Mutating a nanobody against a RelE/ParE family toxin

The starting design was a 119-residue nanobody that sat against helices and strands of a type II toxin-antitoxin system RelE/ParE family toxin from a Flavobacteriales bacterium. All structures and effects on binding here were computed predictions, not measurements.

Target: MTLEVSTSARQRLLGIWKRIRDGSSVERAEKVEERLLLRANELLAEPLKGPPEPHLAELNEGHRFLLLGRYKIIYRIIGEVIHITDFFDTKQHPSRMRG

Starting design: QVQLVESGGGLVQAGGSLRLSCGASGTGFILEEMGWYRQASGKQRELVASINSLHETKYADSVKGRFTISRDNAKNTVYLQMNSLKPEDTAVYYCKATYFTARGEIDYWGQGTQVTVSS

Predicted starting complex, target first:
Amino acid sequence: MTLEVSTSARQRLLGIWKRIRDGSSVERAEKVEERLLLRANELLAEPLKGPPEPHLAELNEGHRFLLLGRYKIIYRIIGEVIHITDFFDTKQHPSRMRG
Amino acid sequence: QVQLVESGGGLVQAGGSLRLSCGASGTGFILEEMGWYRQASGKQRELVASINSLHETKYADSVKGRFTISRDNAKNTVYLQMNSLKPEDTAVYYCKATYFTARGEIDYWGQGTQVTVSS
Repeated sequence: MTLEVSTSARQRLLGIWKRIRDGSSVERAEKVEERLLLRANELLAEPLKGPPEPHLAELNEGHRFLLLGRYKIIYRIIGEVIHITDFFDTKQHPSRMRG
Repeated sequence: QVQLVESGGGLVQAGGSLRLSCGASGTGFILEEMGWYRQASGKQRELVASINSLHETKYADSVKGRFTISRDNAKNTVYLQMNSLKPEDTAVYYCKATYFTARGEIDYWGQGTQVTVSS
């Protein structure tokens, strides 16, 4: 199993990082990033760990999520690749979630 | 901190084979790609082979058909099987690992392992 981070998920994580940097500090932004990426790396050993994501169920593409605080890590599995499709801030409306 | 540990270099006769290994250890970032580069004396470092998180491989034209890159995800290890070695393959071989971070990609390099192919 390998992890692949989609273009949109990369943009979303950068947005989270910048928002925390601007509202708090670089140190805080780096700590949140570290926790999110460590959480995502857990999927390499336990790819089915996250439950199905109900907000993306209509896509019928097998999206799952992991929680870390107010954030969801949205992912799906295709063959031997775990695709991270979003780093979603649950303070935002679920319609902004990307699959 | 990421550490890359290379092994498998040495002296070999032309036509012979070597297998290089590179193990990646420890980080909170996401591993996207691993590969092998080489640098002959007085030359620029060049890509030899790489494999990404989509299992896609790339090879330099000069090594296609002779070298095979493979990955053991359970061990976080990349291998370079080098067959039909030529004196022109003589170089220091470096392992490279590329990681995803929020701000972009970070590259880590191994210390290098010498491969010498005698005629």

Numbering runs sequentially along each chain, without an antibody scheme. In the binder's CDR1, I30 lay against target L3, V5 and L37, E32 formed a salt bridge with target R10, and F29 made a backbone hydrogen bond to target N41. In CDR2, S53 hydrogen-bonded to target T2 and E4, and L54 leaned on that same glutamate, while framework N73 touched target M1. In CDR3, F100 covered target V5, R10, L13 and L37, A102 nestled against target L13, W17 and E33, and R103 reached target W17 and E30.

Round 1 introduced I30G, F100G and A102P into the binder, and the variant was predicted to bind far more weakly than the start. It could not be placed reliably on the target. The glycines removed two side chains that had covered target V5 and L37, and proline may have disturbed the backbone hydrogen bond from position 102 to target E33. Any of these could have been responsible.

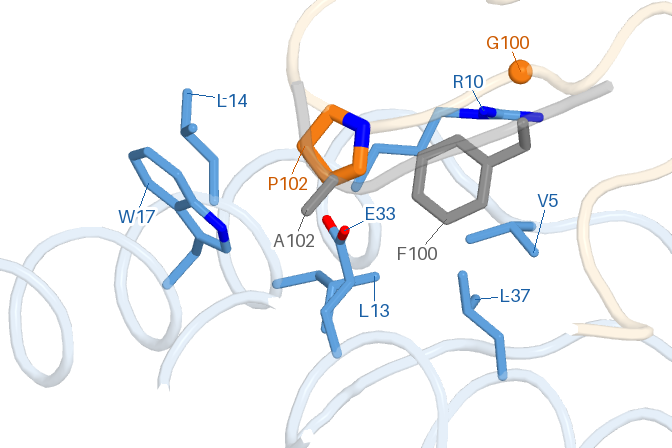
A102P and F100G near target V5, R10, L13, W17 and L37, with old side chains in gray, new ones in orange and target residues in blue. Each close-up shows one of several predicted models, with close polar atoms joined by dashes; the text goes by what most predictions agree on, which may be fewer bonds.

In round 2, F29L and E32Q together made predicted binding much weaker. L29 kept the backbone bond to target N41, but Q32 only grazed target R10, where the glutamate had formed a salt bridge. Other contacts shifted too: binder I30 lost target V5, and binder A102 traded its packing on target W17 and E33 for L14. New contacts from binder S53 and T101 apparently did not compensate.

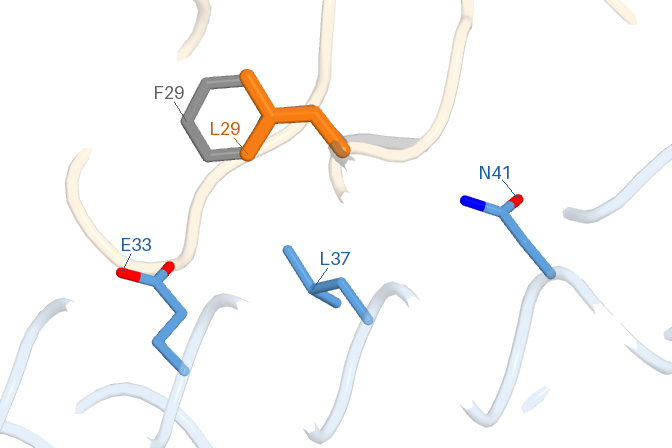
F29L shown with target E33, L37 and N41.

Round 3 combined L31I, L54N and H55R, which was also predicted to bind far more weakly. N54 hydrogen-bonded to target E4 in place of the leucine's packing, while binder S53 lost its own bond to E4, so one polar contact seemed merely to replace another. I31 lost a faint contact with target L3, and R55 stayed as marginal as the histidine had been.

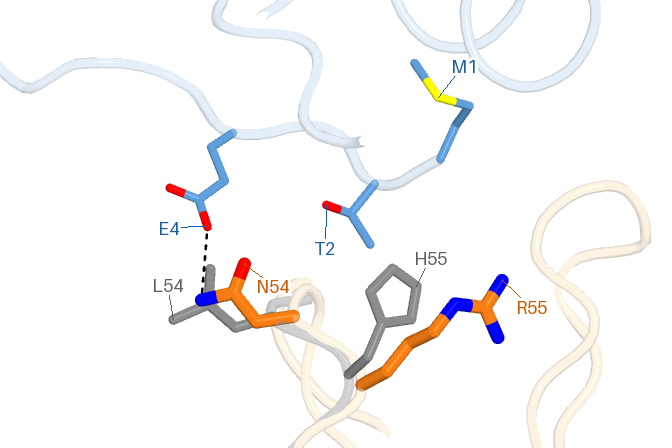
L54N and H55R beside target M1, T2 and E4, with the old binder laid onto the new pose.

With I30F and F100Y in round 4, predicted binding again fell far below that of the start. No dependable pose emerged. Both original residues had rested on the hydrophobic surface around target V5 and L37, which may have had no room for a ring at position 30 or an added hydroxyl at 100.

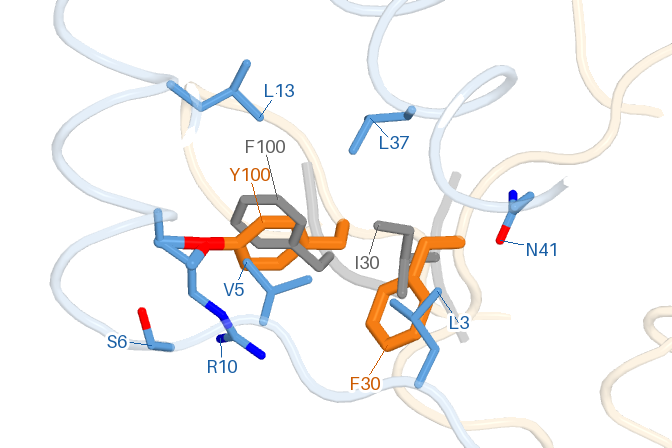
I30F and F100Y with target L3, V5, R10, L13 and L37.

The round 5 variant carried I30V, H55Y and A102M and was expected to bind much more weakly. Its placement was uncertain, leaving only the old contacts to reason from. Valine would have reached less far toward target L3, V5 and L37, and methionine may have been too long for the spot that alanine occupied against the target's helices.

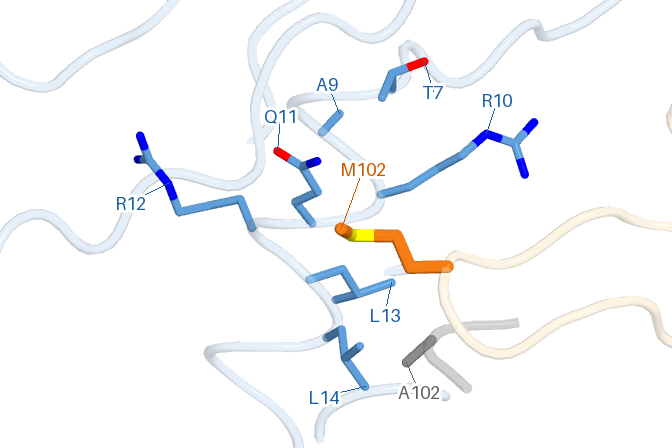
A102M near target R10, L13 and L14, with the variant laid onto the earlier design's pose.

Round 6 tried G28W and S53H, and the design was predicted to bind more weakly. Where glycine had hardly met the target, W28 spread across target E33, E34, L37 and L38 and made a backbone hydrogen bond to N41. H53 kept the backbone bond to target T2 but replaced the serine's hydrogen bond to E4 with packing. That loss may have outweighed the new surface, or tryptophan may have fitted less well than its contacts suggested.

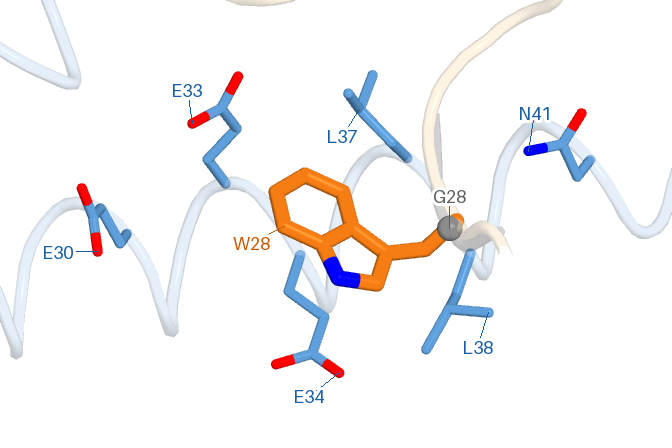
G28W alongside target E33, E34, L37, L38 and N41.

Round 7 tried G28F, E32Q and N52D, and this design was predicted to bind more tightly than the start. F28 lay along the target helix on E33, E34, L37 and L38, with a backbone hydrogen bond to N41. A phenyl ring suits such a surface of leucines and glutamate methylenes. Q32 exchanged the salt bridge for hydrogen bonds to target R10 and the backbone of L3, and binder E105 took up the charge pairing with R10. D52 made no lasting contact. The ring was a plausible source of the gain, though it was not tested alone, and all three mutations were carried forward.

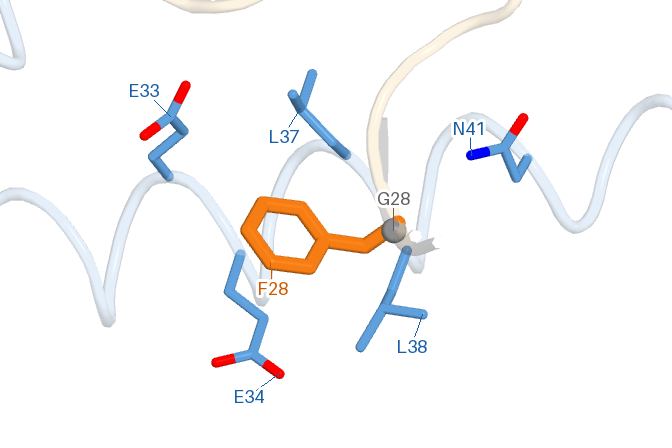
G28F alongside target E33, E34, L37, L38 and N41.

Adding F29L and E33R to the binder in round 8 tightened predicted binding further. The contacts did not explain why. L29 made the same backbone bond to target N41, binder position 33 had no stable contact before or after, and binder F28 even lost its packing on target E33. F29L and E32Q, so costly as a pair in round 2, were now both present, which suggested that their effect depended on the surrounding residues. This became the best design so far.

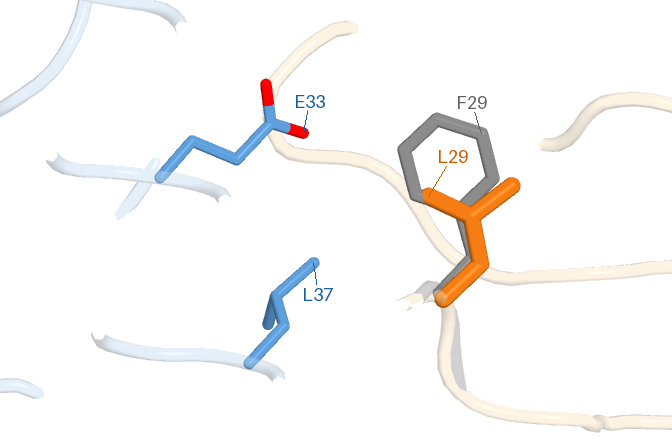
F29L shown with target E33 and L37.

Round 9 brought H55Y and F100L, giving a variant predicted to bind more tightly still. By then H55 had settled against target T2 and E80, with a hydrogen bond to T2. Tyrosine gave up that bond but extended the packing to target V81, which binder L54 now touched as well. L100 kept target V5 and R10 while letting go of L13 and L37. Binder Q32 lost its bond to target L3, and binder S53 its packing on E4. Better coverage of the target's strands may have outweighed these losses, or leucine may have fitted more easily. Both mutations stayed in the best design so far.

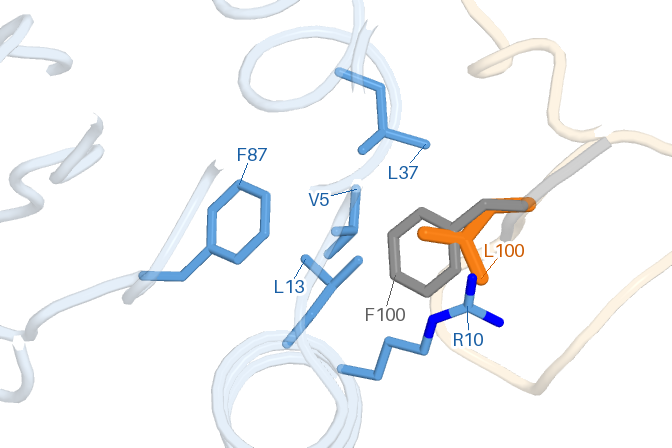
F100L among target V5, R10, L13, L37 and F87.

In round 10, F28I, L31Q and R103W left the nanobody predicted to bind far more weakly than the round 9 design. There was no trustworthy pose to inspect. A branched isoleucine probably could not cover target E34, L37 and L38 as the ring had, and tryptophan may have crowded target W17, where R103 had rested. Binder L31 had only brushed the target, though it might have helped shape the loop.

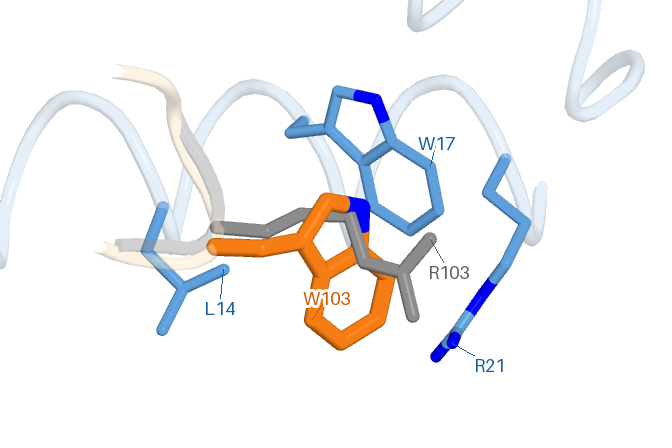
R103W near target L14, W17 and R21.

F28R, L54H and E105Q followed in round 11, with a large drop in predicted binding. The complex could not be modelled with confidence. Arginine put a charge where the ring had met target L37 and L38, histidine replaced a leucine lying on target E4 and V81, and glutamine removed the charge that paired with target R10. Three separate parts of the interface were thus altered at once.

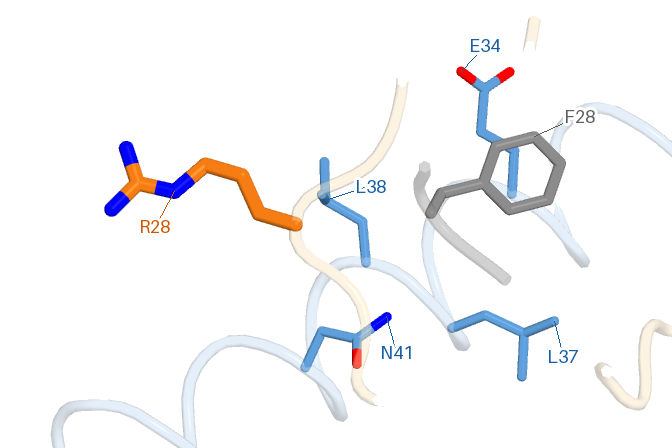
F28R with target E34, L37, L38 and N41, the variant laid onto the earlier design's pose.

Round 12, with L29S and E105D, was predicted to bind more weakly than the best design so far. The backbone bond to target N41 and the salt bridge to target R10 both survived. Binder L100 even gained target L37, and binder R103 paired with target E30, so the contacts gave no clear reason for the decline. A looser CDR1 or a less favorable reach from the shorter aspartate were possibilities.

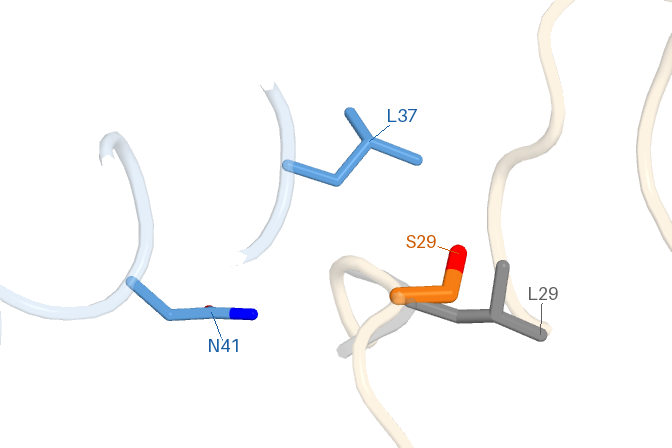
L29S shown with target L37 and N41.

Round 13 paired F28K with L31M, and modelled binding was much weaker. K28 retained only a glancing contact with target L38, losing both the packing along the helix and the backbone bond to N41. M31 lost the leucine's slight contact with target L3. Despite the nearby target glutamates, lysine found no salt bridge, consistent with this patch preferring a nonpolar partner.

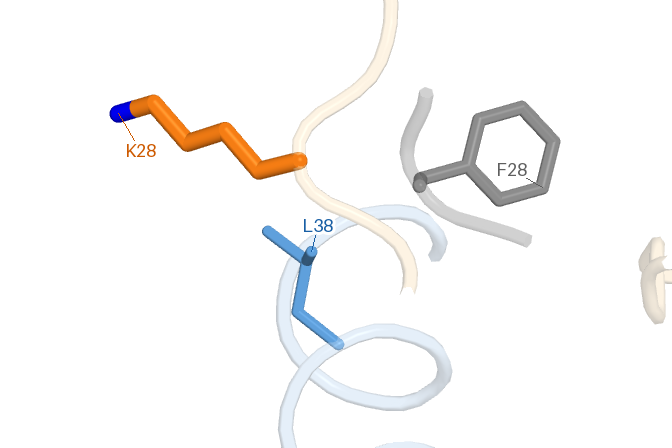
F28K near target L38, with the old binder laid onto the new pose.

For I30V and L31F in round 14, the prediction was again far weaker binding. No convincing arrangement of the two proteins was found. Valine may have underfilled the site on target L3, V5 and L37, or the ring at position 31 may have distorted CDR1. Glycine, phenylalanine and valine at position 30 had now all appeared in much poorer designs, although always alongside other mutations.

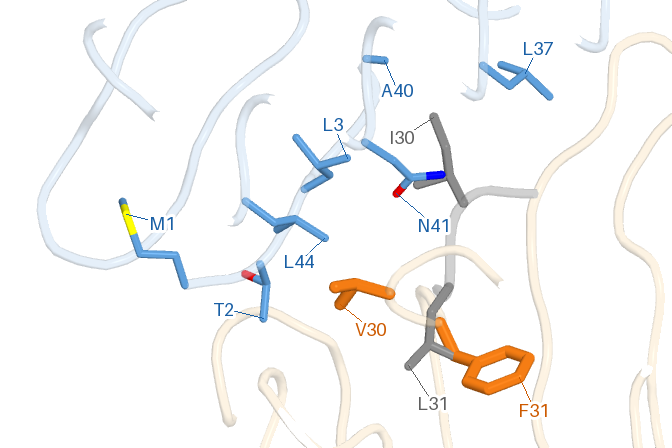
I30V and L31F near target T2, L3, L37 and N41, with the variant laid onto the earlier design's pose.

Round 15 made F28V, A102G and E105G, and the result was predicted to bind far more weakly. Its pose was unresolved. Each mutation trimmed a contacting side chain: the ring on target L37 and L38, the methyl group by target L13 and W17, and the carboxylate at target R10. Two glycines probably also made CDR3 more flexible.

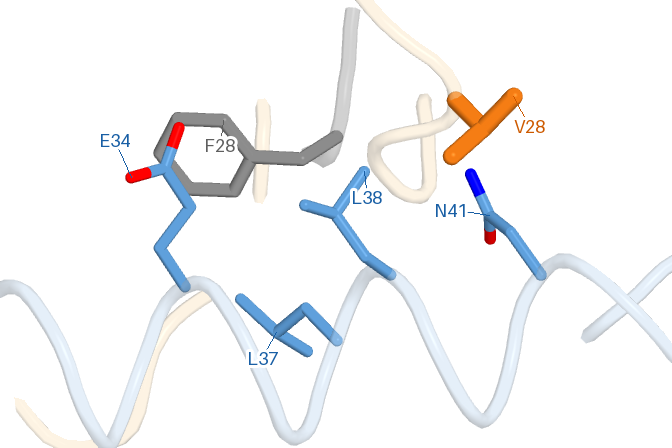
F28V alongside target E34, L37, L38 and N41.

In round 16, F28G and Y55G greatly weakened predicted binding relative to the best design so far. G28 still made the backbone hydrogen bond to target N41, but the packing on E34, L37 and L38 was gone, and G55 no longer engaged target T2, E80 or V81. This suggested that one or both aromatic side chains supplied something the backbone bond could not.

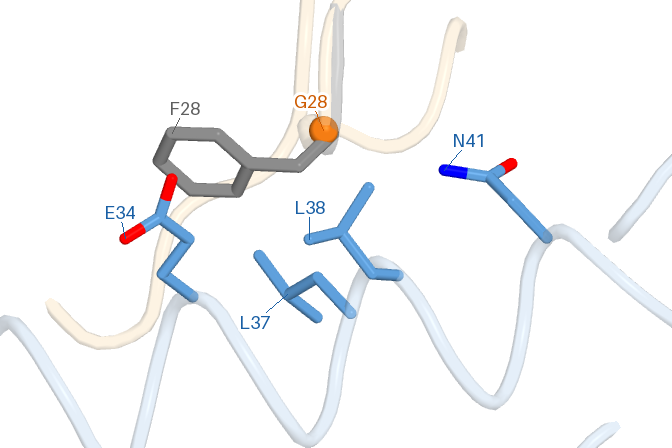
F28G alongside target E34, L37, L38 and N41.

The best design overall was the one from round 9, carrying G28F, F29L, E32Q, E33R, N52D, H55Y and F100L. It was predicted to bind far more tightly than the start, and its interface was modelled with confidence.

Final design: QVQLVESGGGLVQAGGSLRLSCGASGTFLILQRMGWYRQASGKQRELVASIDSLYETKYADSVKGRFTISRDNAKNTVYLQMNSLKPEDTAVYYCKATYLTARGEIDYWGQGTQVTVSS

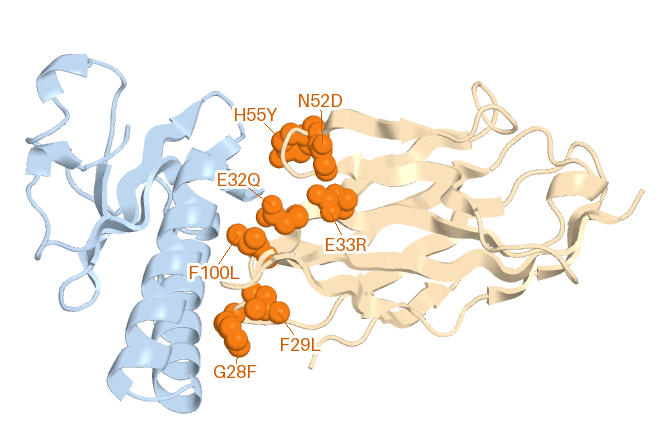
The whole final complex, with the target in pale blue, the binder in pale orange and the side chains that differ from the start as orange spheres.

Taken together, the predictions favored a binder that covered the target's exposed nonpolar surface with side chains of closely matched size. That meant phenylalanine at binder position 28 over target L37 and L38, isoleucine at 30 on target L3, V5 and L37, and leucine at 54 with tyrosine at 55 on the strands around target V81. In CDR3 it meant leucine at 100 against target V5 and R10, with a small alanine at 102 and arginine at 103 beside target W17. The favored polar contacts were serine at 53 bonded to target T2 and E4, glutamine at 32 and glutamate at 105 sharing target R10, and backbone bonds from 28 and 29 to target N41.

The predictions disfavored designs that replaced the phenylalanine at 28 with a small, branched or positively charged residue, changed I30 or A102, made position 54 polar, shortened or neutralized E105, or cut contacting side chains back to glycine. Because every round changed several residues, these preferences were better supported as combinations than as rules for any one position.